Side-chain replacements in a minibinder against bacterial ribosomal protein uL23

The binder covers a largely hydrophobic surface of the bacterial large ribosomal subunit protein uL23, formed by helices, loops and a little strand, with charged side chains at its edges. Structures and outcomes alike come from computation, and none is measured in an assay.

Target sequence: MKNDRRVLQLHLMTEKSNVLKEKNNSYVFKVAREANKLDVKKAVEKVFGVKVESVRTMIVPDKPKRQGRFEGRSTAWKKAVVKLKKGQQIGVFENV

Starting binder, 86 residues: DIDNASPEELLRERTRITGLMIVGEAKERGSEEMLRRFLKIMAKEFVKNRKEKGLSKRTALRIAKEAFAESELRGYYPEFIRLVNQ

Residues belong to the binder unless identified as the target's. Initially, helix 1 makes most of the contacts: I17 lies against target L8, F29 and F48, and M21 against target H11 and F93. From helix 2, F38 and I41 reach target V96 and V92, respectively, while I2, in the N-terminal loop, rests on target K42 and K46. Each candidate is made from the running best, at first the starting binder, and compared with it.

Candidate 1. Bearing E13I+E28A, the binder is predicted to bind the target more strongly. Both replacements are in helix 1. I13 keeps the glutamate's contact with target V47 and offers a better hydrophobic match. A28 gives up packing on target T14 but removes a negative charge near target E15. Either could explain the gain, and both are carried into the new running best.

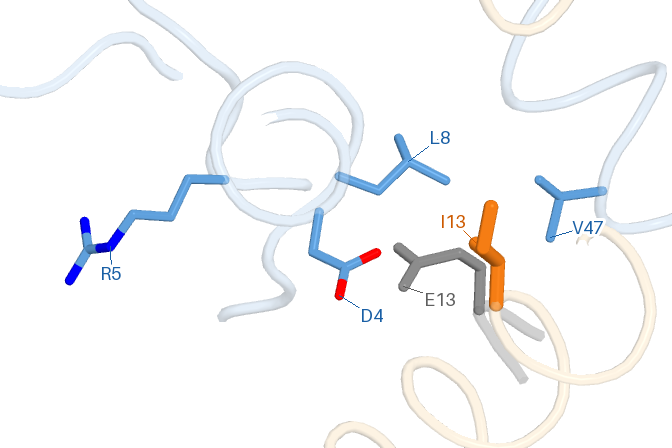
E13I near target L8 and V47, with the old side chain in gray, the new one in orange and target residues in blue. These views use one predicted model apiece and draw its polar contacts as dashes; the text goes by what most predictions agree on, which may be fewer bonds.

Candidate 2. The change is E9L+I13M+R16Y+I22V, and the modelled hold on the target is looser. M13 still meets target V47, and V22 still meets target V92. L9 only grazes target R5, as Y16 does target Q9 and L10. The shorter V22 may cover its partner less well, but the contacts offer no clear explanation.

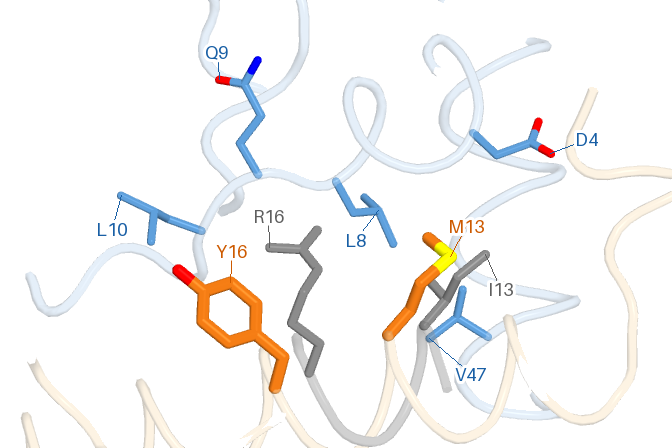
I13M and R16Y near target Q9, L10 and V47.

Candidate 3. Predicted binding by the R16I+M21I+A26E+G75K variant trails that of the running best by a wide margin. No reliable bound arrangement emerges. Beforehand, M21 packs against target F48, I90 and F93, R16 brushes target L8, and A26 and G75 make no lasting contact. The loss could arise at the interface or within the binder's fold.

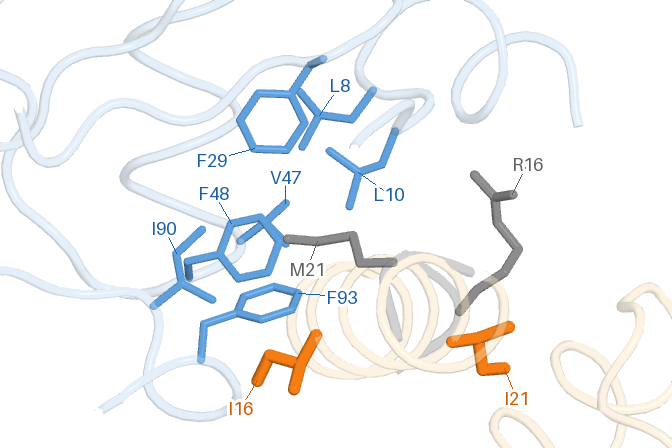
M21I and R16I laid onto the earlier pose, near target L8, F48, I90 and F93.

Candidate 4. With M21V+G24F+R29K+R37W, the binder is expected to bind far less strongly, and its placement becomes uncertain. Valine shortens the reach of position 21 toward target F48, I90 and F93. Bulky aromatics replace G24 and R37, which only skim target M13 and V96, and K29 keeps a positive charge at a position near target K21. Underfilling and crowding are both plausible.

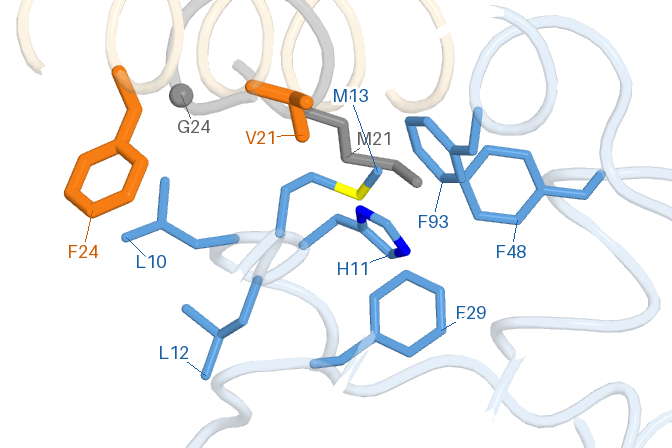
M21V and G24F near target M13, F48 and F93.

Candidate 5. The replacements I2Q+I17M+M21Y+R29E make the computed hold much looser, leaving no dependable pose. They alter I2 on target K42, A43 and K46, I17 on target L8 and F48, and M21 in its hydrophobic site. Glutamate at 29 should complement target K21, but any such benefit may be outweighed by disturbed packing.

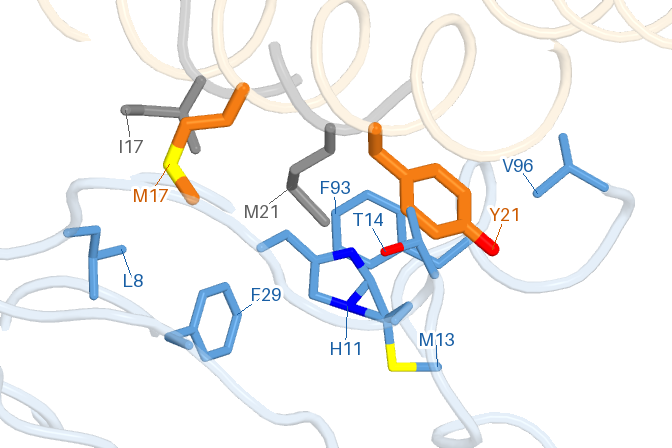
M21Y and I17M near target L8, F29 and F93.

Candidate 6. Modelled binding by I22T+A28M+R29N+M42K falls far short of the running best, with no trustworthy placement on the target. Previously, I22 packs against target V92 and M42 lies at its edge, so threonine and lysine may make its surroundings too polar. The effects of enlarging A28 near target M13 and neutralizing R29 near target K21 cannot be separated out.

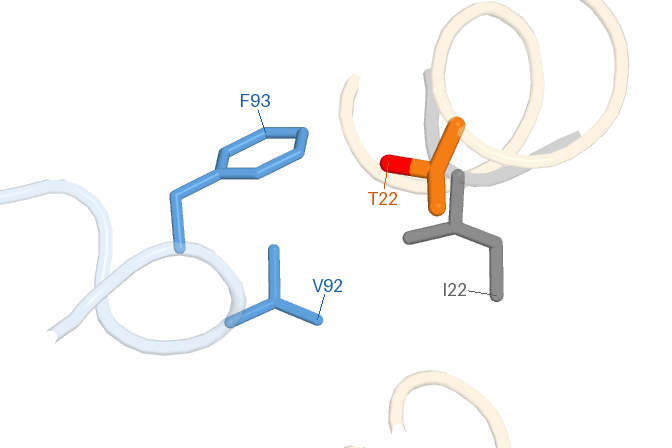
I22T laid onto the earlier pose, beside target V92 and F93.

Candidate 7. Carrying L10K+R16T+A28L+I41N, the binder has about the same predicted strength. K10 loses the packing on target K46, T16 no longer reaches target L8, and L28 grazes target L10. N41 stays against target V92 and adds hydrogen bonds to the backbone of target V92 and E94. The pose shifts, and gains may offset losses. The running best is retained.

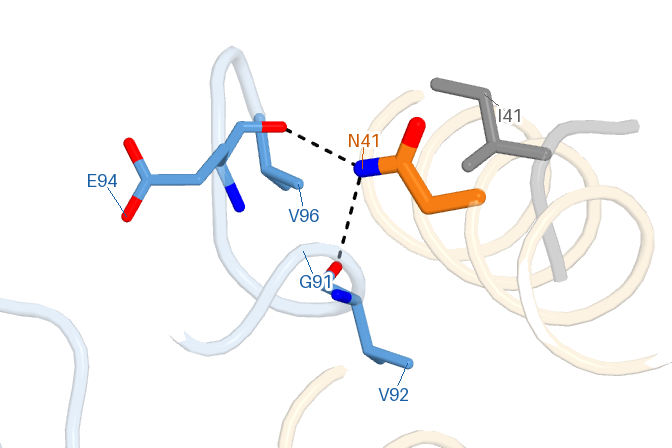
I41N near target V92 and E94.

Candidate 8. The change is I13Q+R14W+I17L+E45L, and the predicted hold is tighter. Q13 remains on target V47, and L17 on target L8 and F48. W14 gives up the arginine's hydrogen bond to the backbone of target F48 but lays a broad ring against target V47 and F48. In helix 2, L45 packs on target G91 and V92, where glutamate made no lasting contact. Greater hydrophobic coverage is a likely explanation, although no replacement is isolated. All four enter the running best.

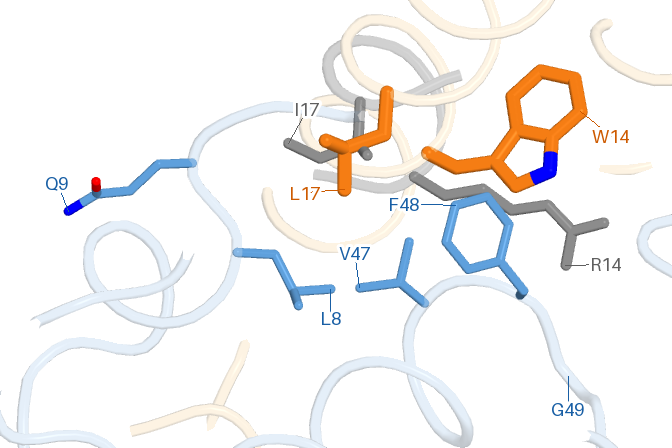
I17L and R14W near target L8, V47 and F48.

Candidate 9. Computed binding by the I2D+E9N+I22S+K51G variant is weaker than that of the running best. D2 loses the packing on target K42, A43 and K46, and the salt bridge from D3 to target K42 disappears. S22 retains only a marginal contact with target V92. N9 brushes target R5, and position 51 stays off the interface. Lost nonpolar packing at 2 and 22 is a plausible cause.

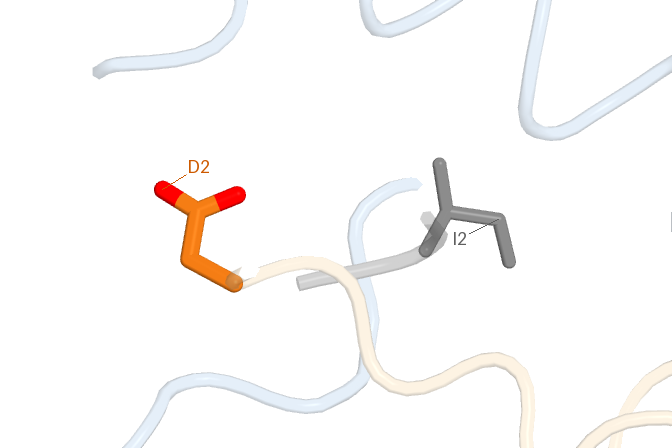
I2D, with the old binder laid onto the new pose and no target residue close enough to be drawn.

Candidate 10. With I2W+E9H+R16T+F38V, the binder is predicted to bind much less strongly. W2 spreads over target V7, A43, K46 and V47, but its contact with target K42 is lost, as is the D3 salt bridge. T16 drops the hydrogen bonds to the backbone of target L8 and Q9, V38 keeps target V96 but loses F93, and H9 makes no lasting contact. The larger footprint at 2 apparently fails to compensate.

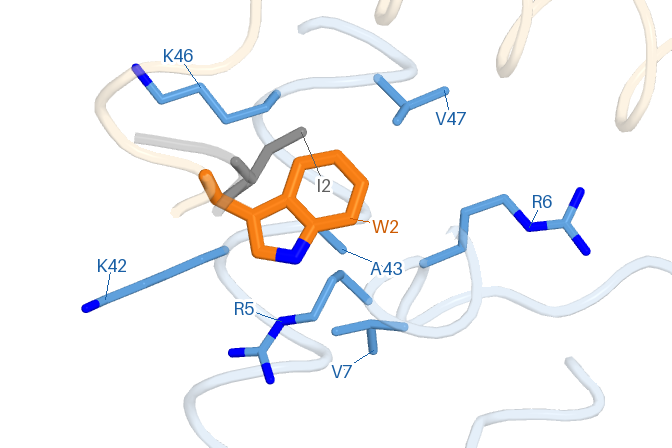
I2W near target V7, A43, K46 and V47.

Candidate 11. The set L17R+M21Y+E25L+I41E leaves the modelled hold far looser, and the pose cannot be established. Charges replace L17, which packs on target L8 and F48, and I41, which packs on target V92 and N95. Burying either charge would be costly. Tyrosine may also fit poorly among target F29, F48 and F93, and L25 cannot form the glutamate's salt bridge with target K21.

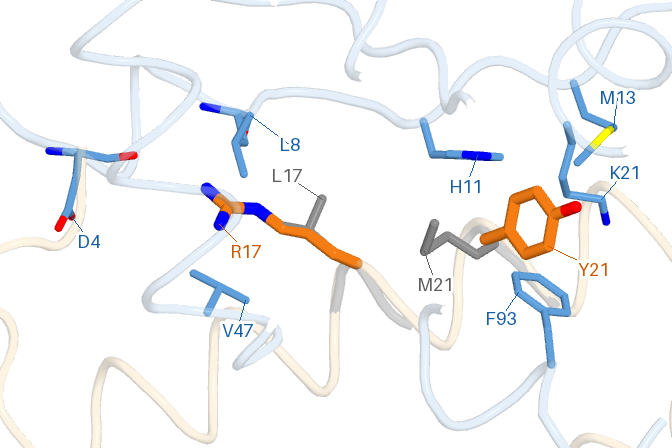
M21Y and L17R laid onto the earlier pose, near target L8, V47 and F93.

Candidate 12. Predicted binding by E9D+K65R resembles that of the running best. D9 forms a salt bridge with target R6, where E9 had no lasting partner, while R16 loses its hydrogen bond to the backbone of target L8. Position 65, in helix 3, stays off the interface. These peripheral changes appear to matter little, and neither replacement is kept.

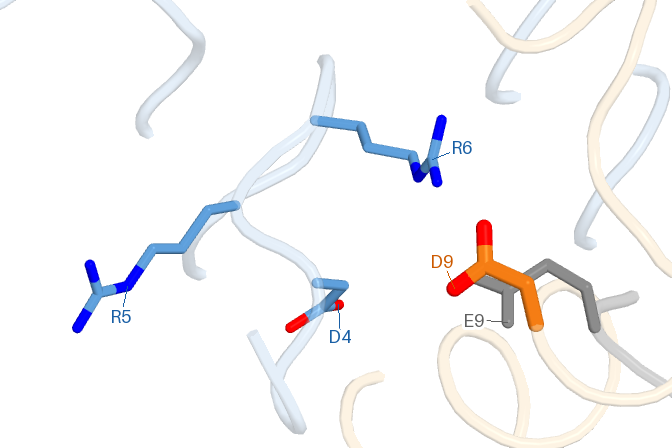
E9D near target R5 and R6.

Candidate 13. Bearing E9D+M21I, the binder is expected to bind with essentially unchanged strength. D9 makes no lasting contact here. I21 keeps the methionine's contacts with target H11, F48 and F93 but loses those with target F29 and I90. Isoleucine is thus tolerated in this setting, suggesting that M21I alone does not account for candidate 3. The running best stays.

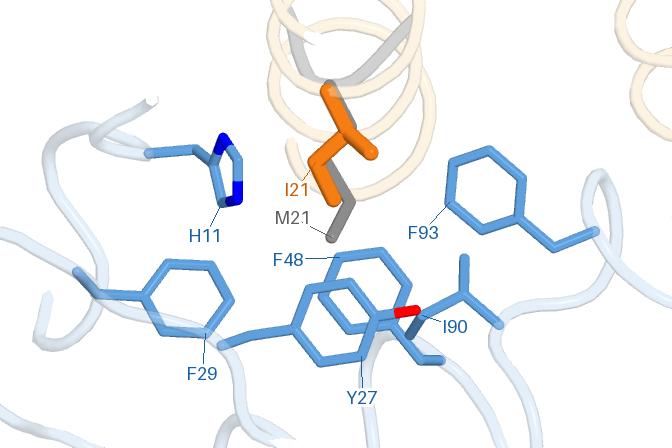
M21I near target H11, F48 and F93.

Candidate 14. The change is E9D+M21I+E25W+F38L, and the computed hold is tighter. W25 trades the salt bridge with target K21 for packing against that lysine, while still meeting target F93. L38 contacts target V92 and F93, where phenylalanine met F93 and V96. I21 now sits among target L12, Y27, F48 and F93, and D9 remains unpartnered. Elsewhere, R29 pairs with target E22 and M42 packs on target V92. Because E9D+M21I alone is neutral, the gain appears to require E25W, F38L or both. All four are carried forward.

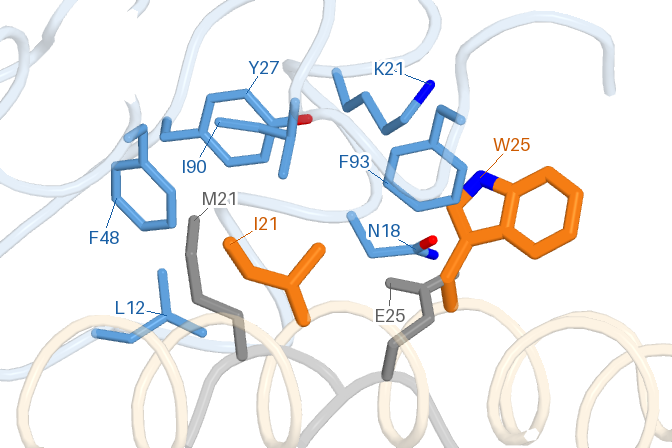
M21I and E25W near target L12, K21, Y27 and F93.

Candidate 15. Modelled binding by I21V+R29H lies far below that of the running best. V21 touches target H11 and F93 but no longer reaches target L12, Y27 or F48. H29 loses the salt bridge with target E22 and only skims target N18. An underfilled hydrophobic site would also fit candidate 4, although position 29 changes in both.

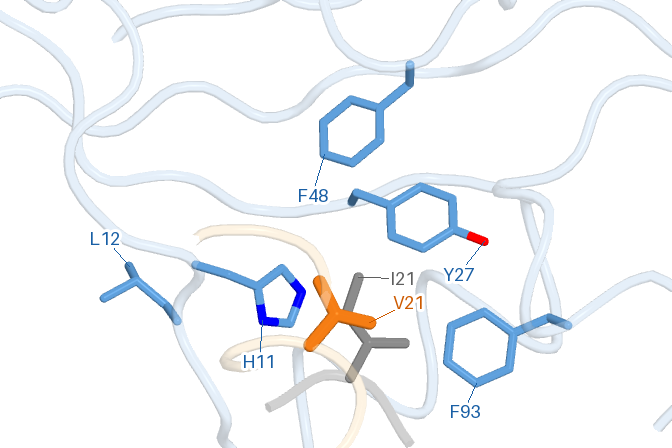
I21V near target L12, Y27, F48 and F93.

Candidate 16. With I2V+W25Y+L38G+M42Y, the binder is predicted to bind far less strongly. V2 keeps target A43 and K46 but loses K42, and Y25 leaves target F93 to lie against target M13, N18 and K21. G38 and Y42 make no lasting contact, and L45 comes off target V92. Helix 2 thus loses much of its packing, and glycine may also destabilize it.

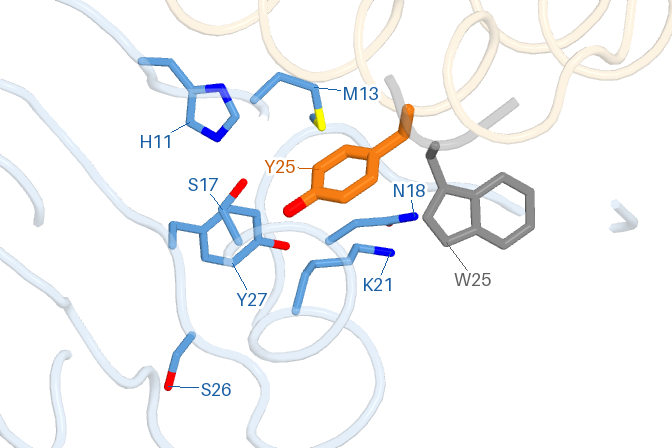
W25Y near target M13, N18 and K21.

Candidate 17. The pair M34Y+R37I makes the expected hold looser. Y34 only brushes target V96, on which methionine packed, and I37 loses the arginine's faint contact with target N95. L38 also slips off target V92. A flexible methionine may suit this end of helix 2 better than a rigid ring, though the two replacements are not separated.

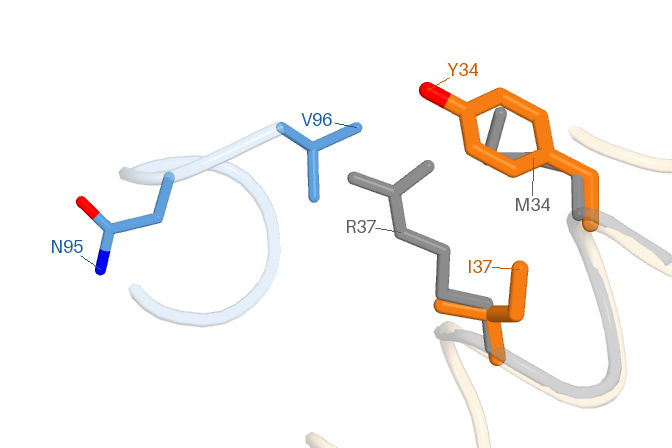
M34Y and R37I near target N95 and V96.

Candidate 18. Predicted binding by W25E+L45N is much weaker than that of the running best. E25 restores the salt bridge with target K21 and touches target M13 and F93, while N45 keeps only a light contact with target G91 and V92. I21 loses target Y27, and L38 loses target V92. The recovered charge pair seems a poor exchange for the nonpolar bulk removed at both positions.

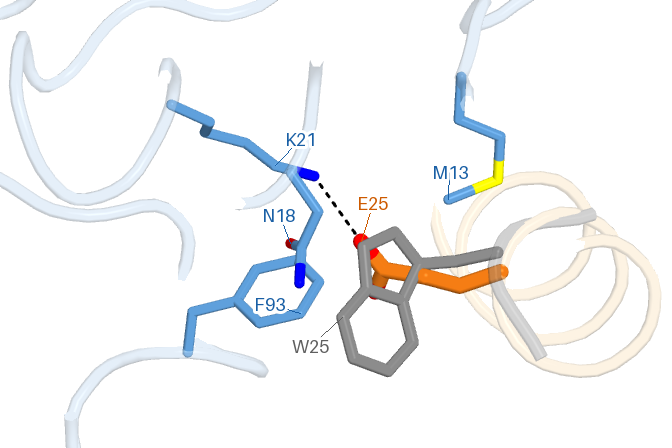
W25E near target M13, K21 and F93, with the old binder laid onto the new pose.

Candidate 19. Bearing I2Y+I21F+W25F+A28Y, the binder is computed to bind far less strongly. The pose shifts: F21 leaves target L12, Y27 and F48, and F25 moves from target K21 and F93 to M13 and V96. Y2 touches target V7 and A43 but loses K42 and K46. Y28 gains packing on target T14 and hydrogen bonds to target E15, yet L38 loses its packing and R29 its salt bridge. The new rings may pry the binder out of its former seat.

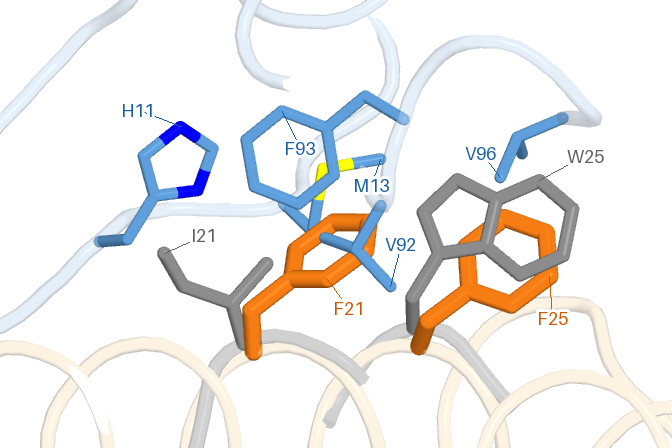
I21F and W25F near target M13, V92 and F93, with the old binder laid onto the new pose.

The overall best is candidate 14, which has a confidently modelled interface and is predicted to bind far more strongly than the start. It carries E9D+E13Q+R14W+I17L+M21I+E25W+E28A+F38L+E45L.

Final binder: DIDNASPEDLLRQWTRLTGLIIVGWAKARGSEEMLRRLLKIMAKLFVKNRKEKGLSKRTALRIAKEAFAESELRGYYPEFIRLVNQ

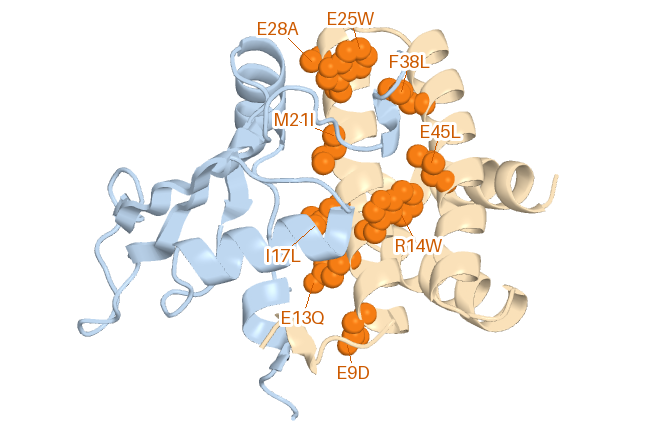
The final complex, with the target in pale blue, the binder in pale orange and side chains that differ from the start as orange spheres.

The predictions favor well-fitted hydrophobic coverage of two neighboring target patches, though grouped replacements leave individual preferences tentative. Around target V47 and F48, they favor tryptophan at binder position 14 and leucine at 17. Position 21 bridges target F48 and F93 and suits isoleucine or methionine, while every candidate with valine or an aromatic there fares much worse. Around target V92 and F93, the favored set is I22, W25, L38, M42 and L45, with M34 reaching target V96.

At the margins, the predictions favor isoleucine at 2 against target K42, A43 and K46, arginine at 29 opposite target E22, and a small, uncharged residue at 28. Positions 13 and 41 can accommodate neutral polar side chains that hydrogen-bond to the target backbone. The features to avoid are charge at 17, smaller or more polar residues at 22 and 45, glycine or valine at 38, and bulky rings that displace existing packing.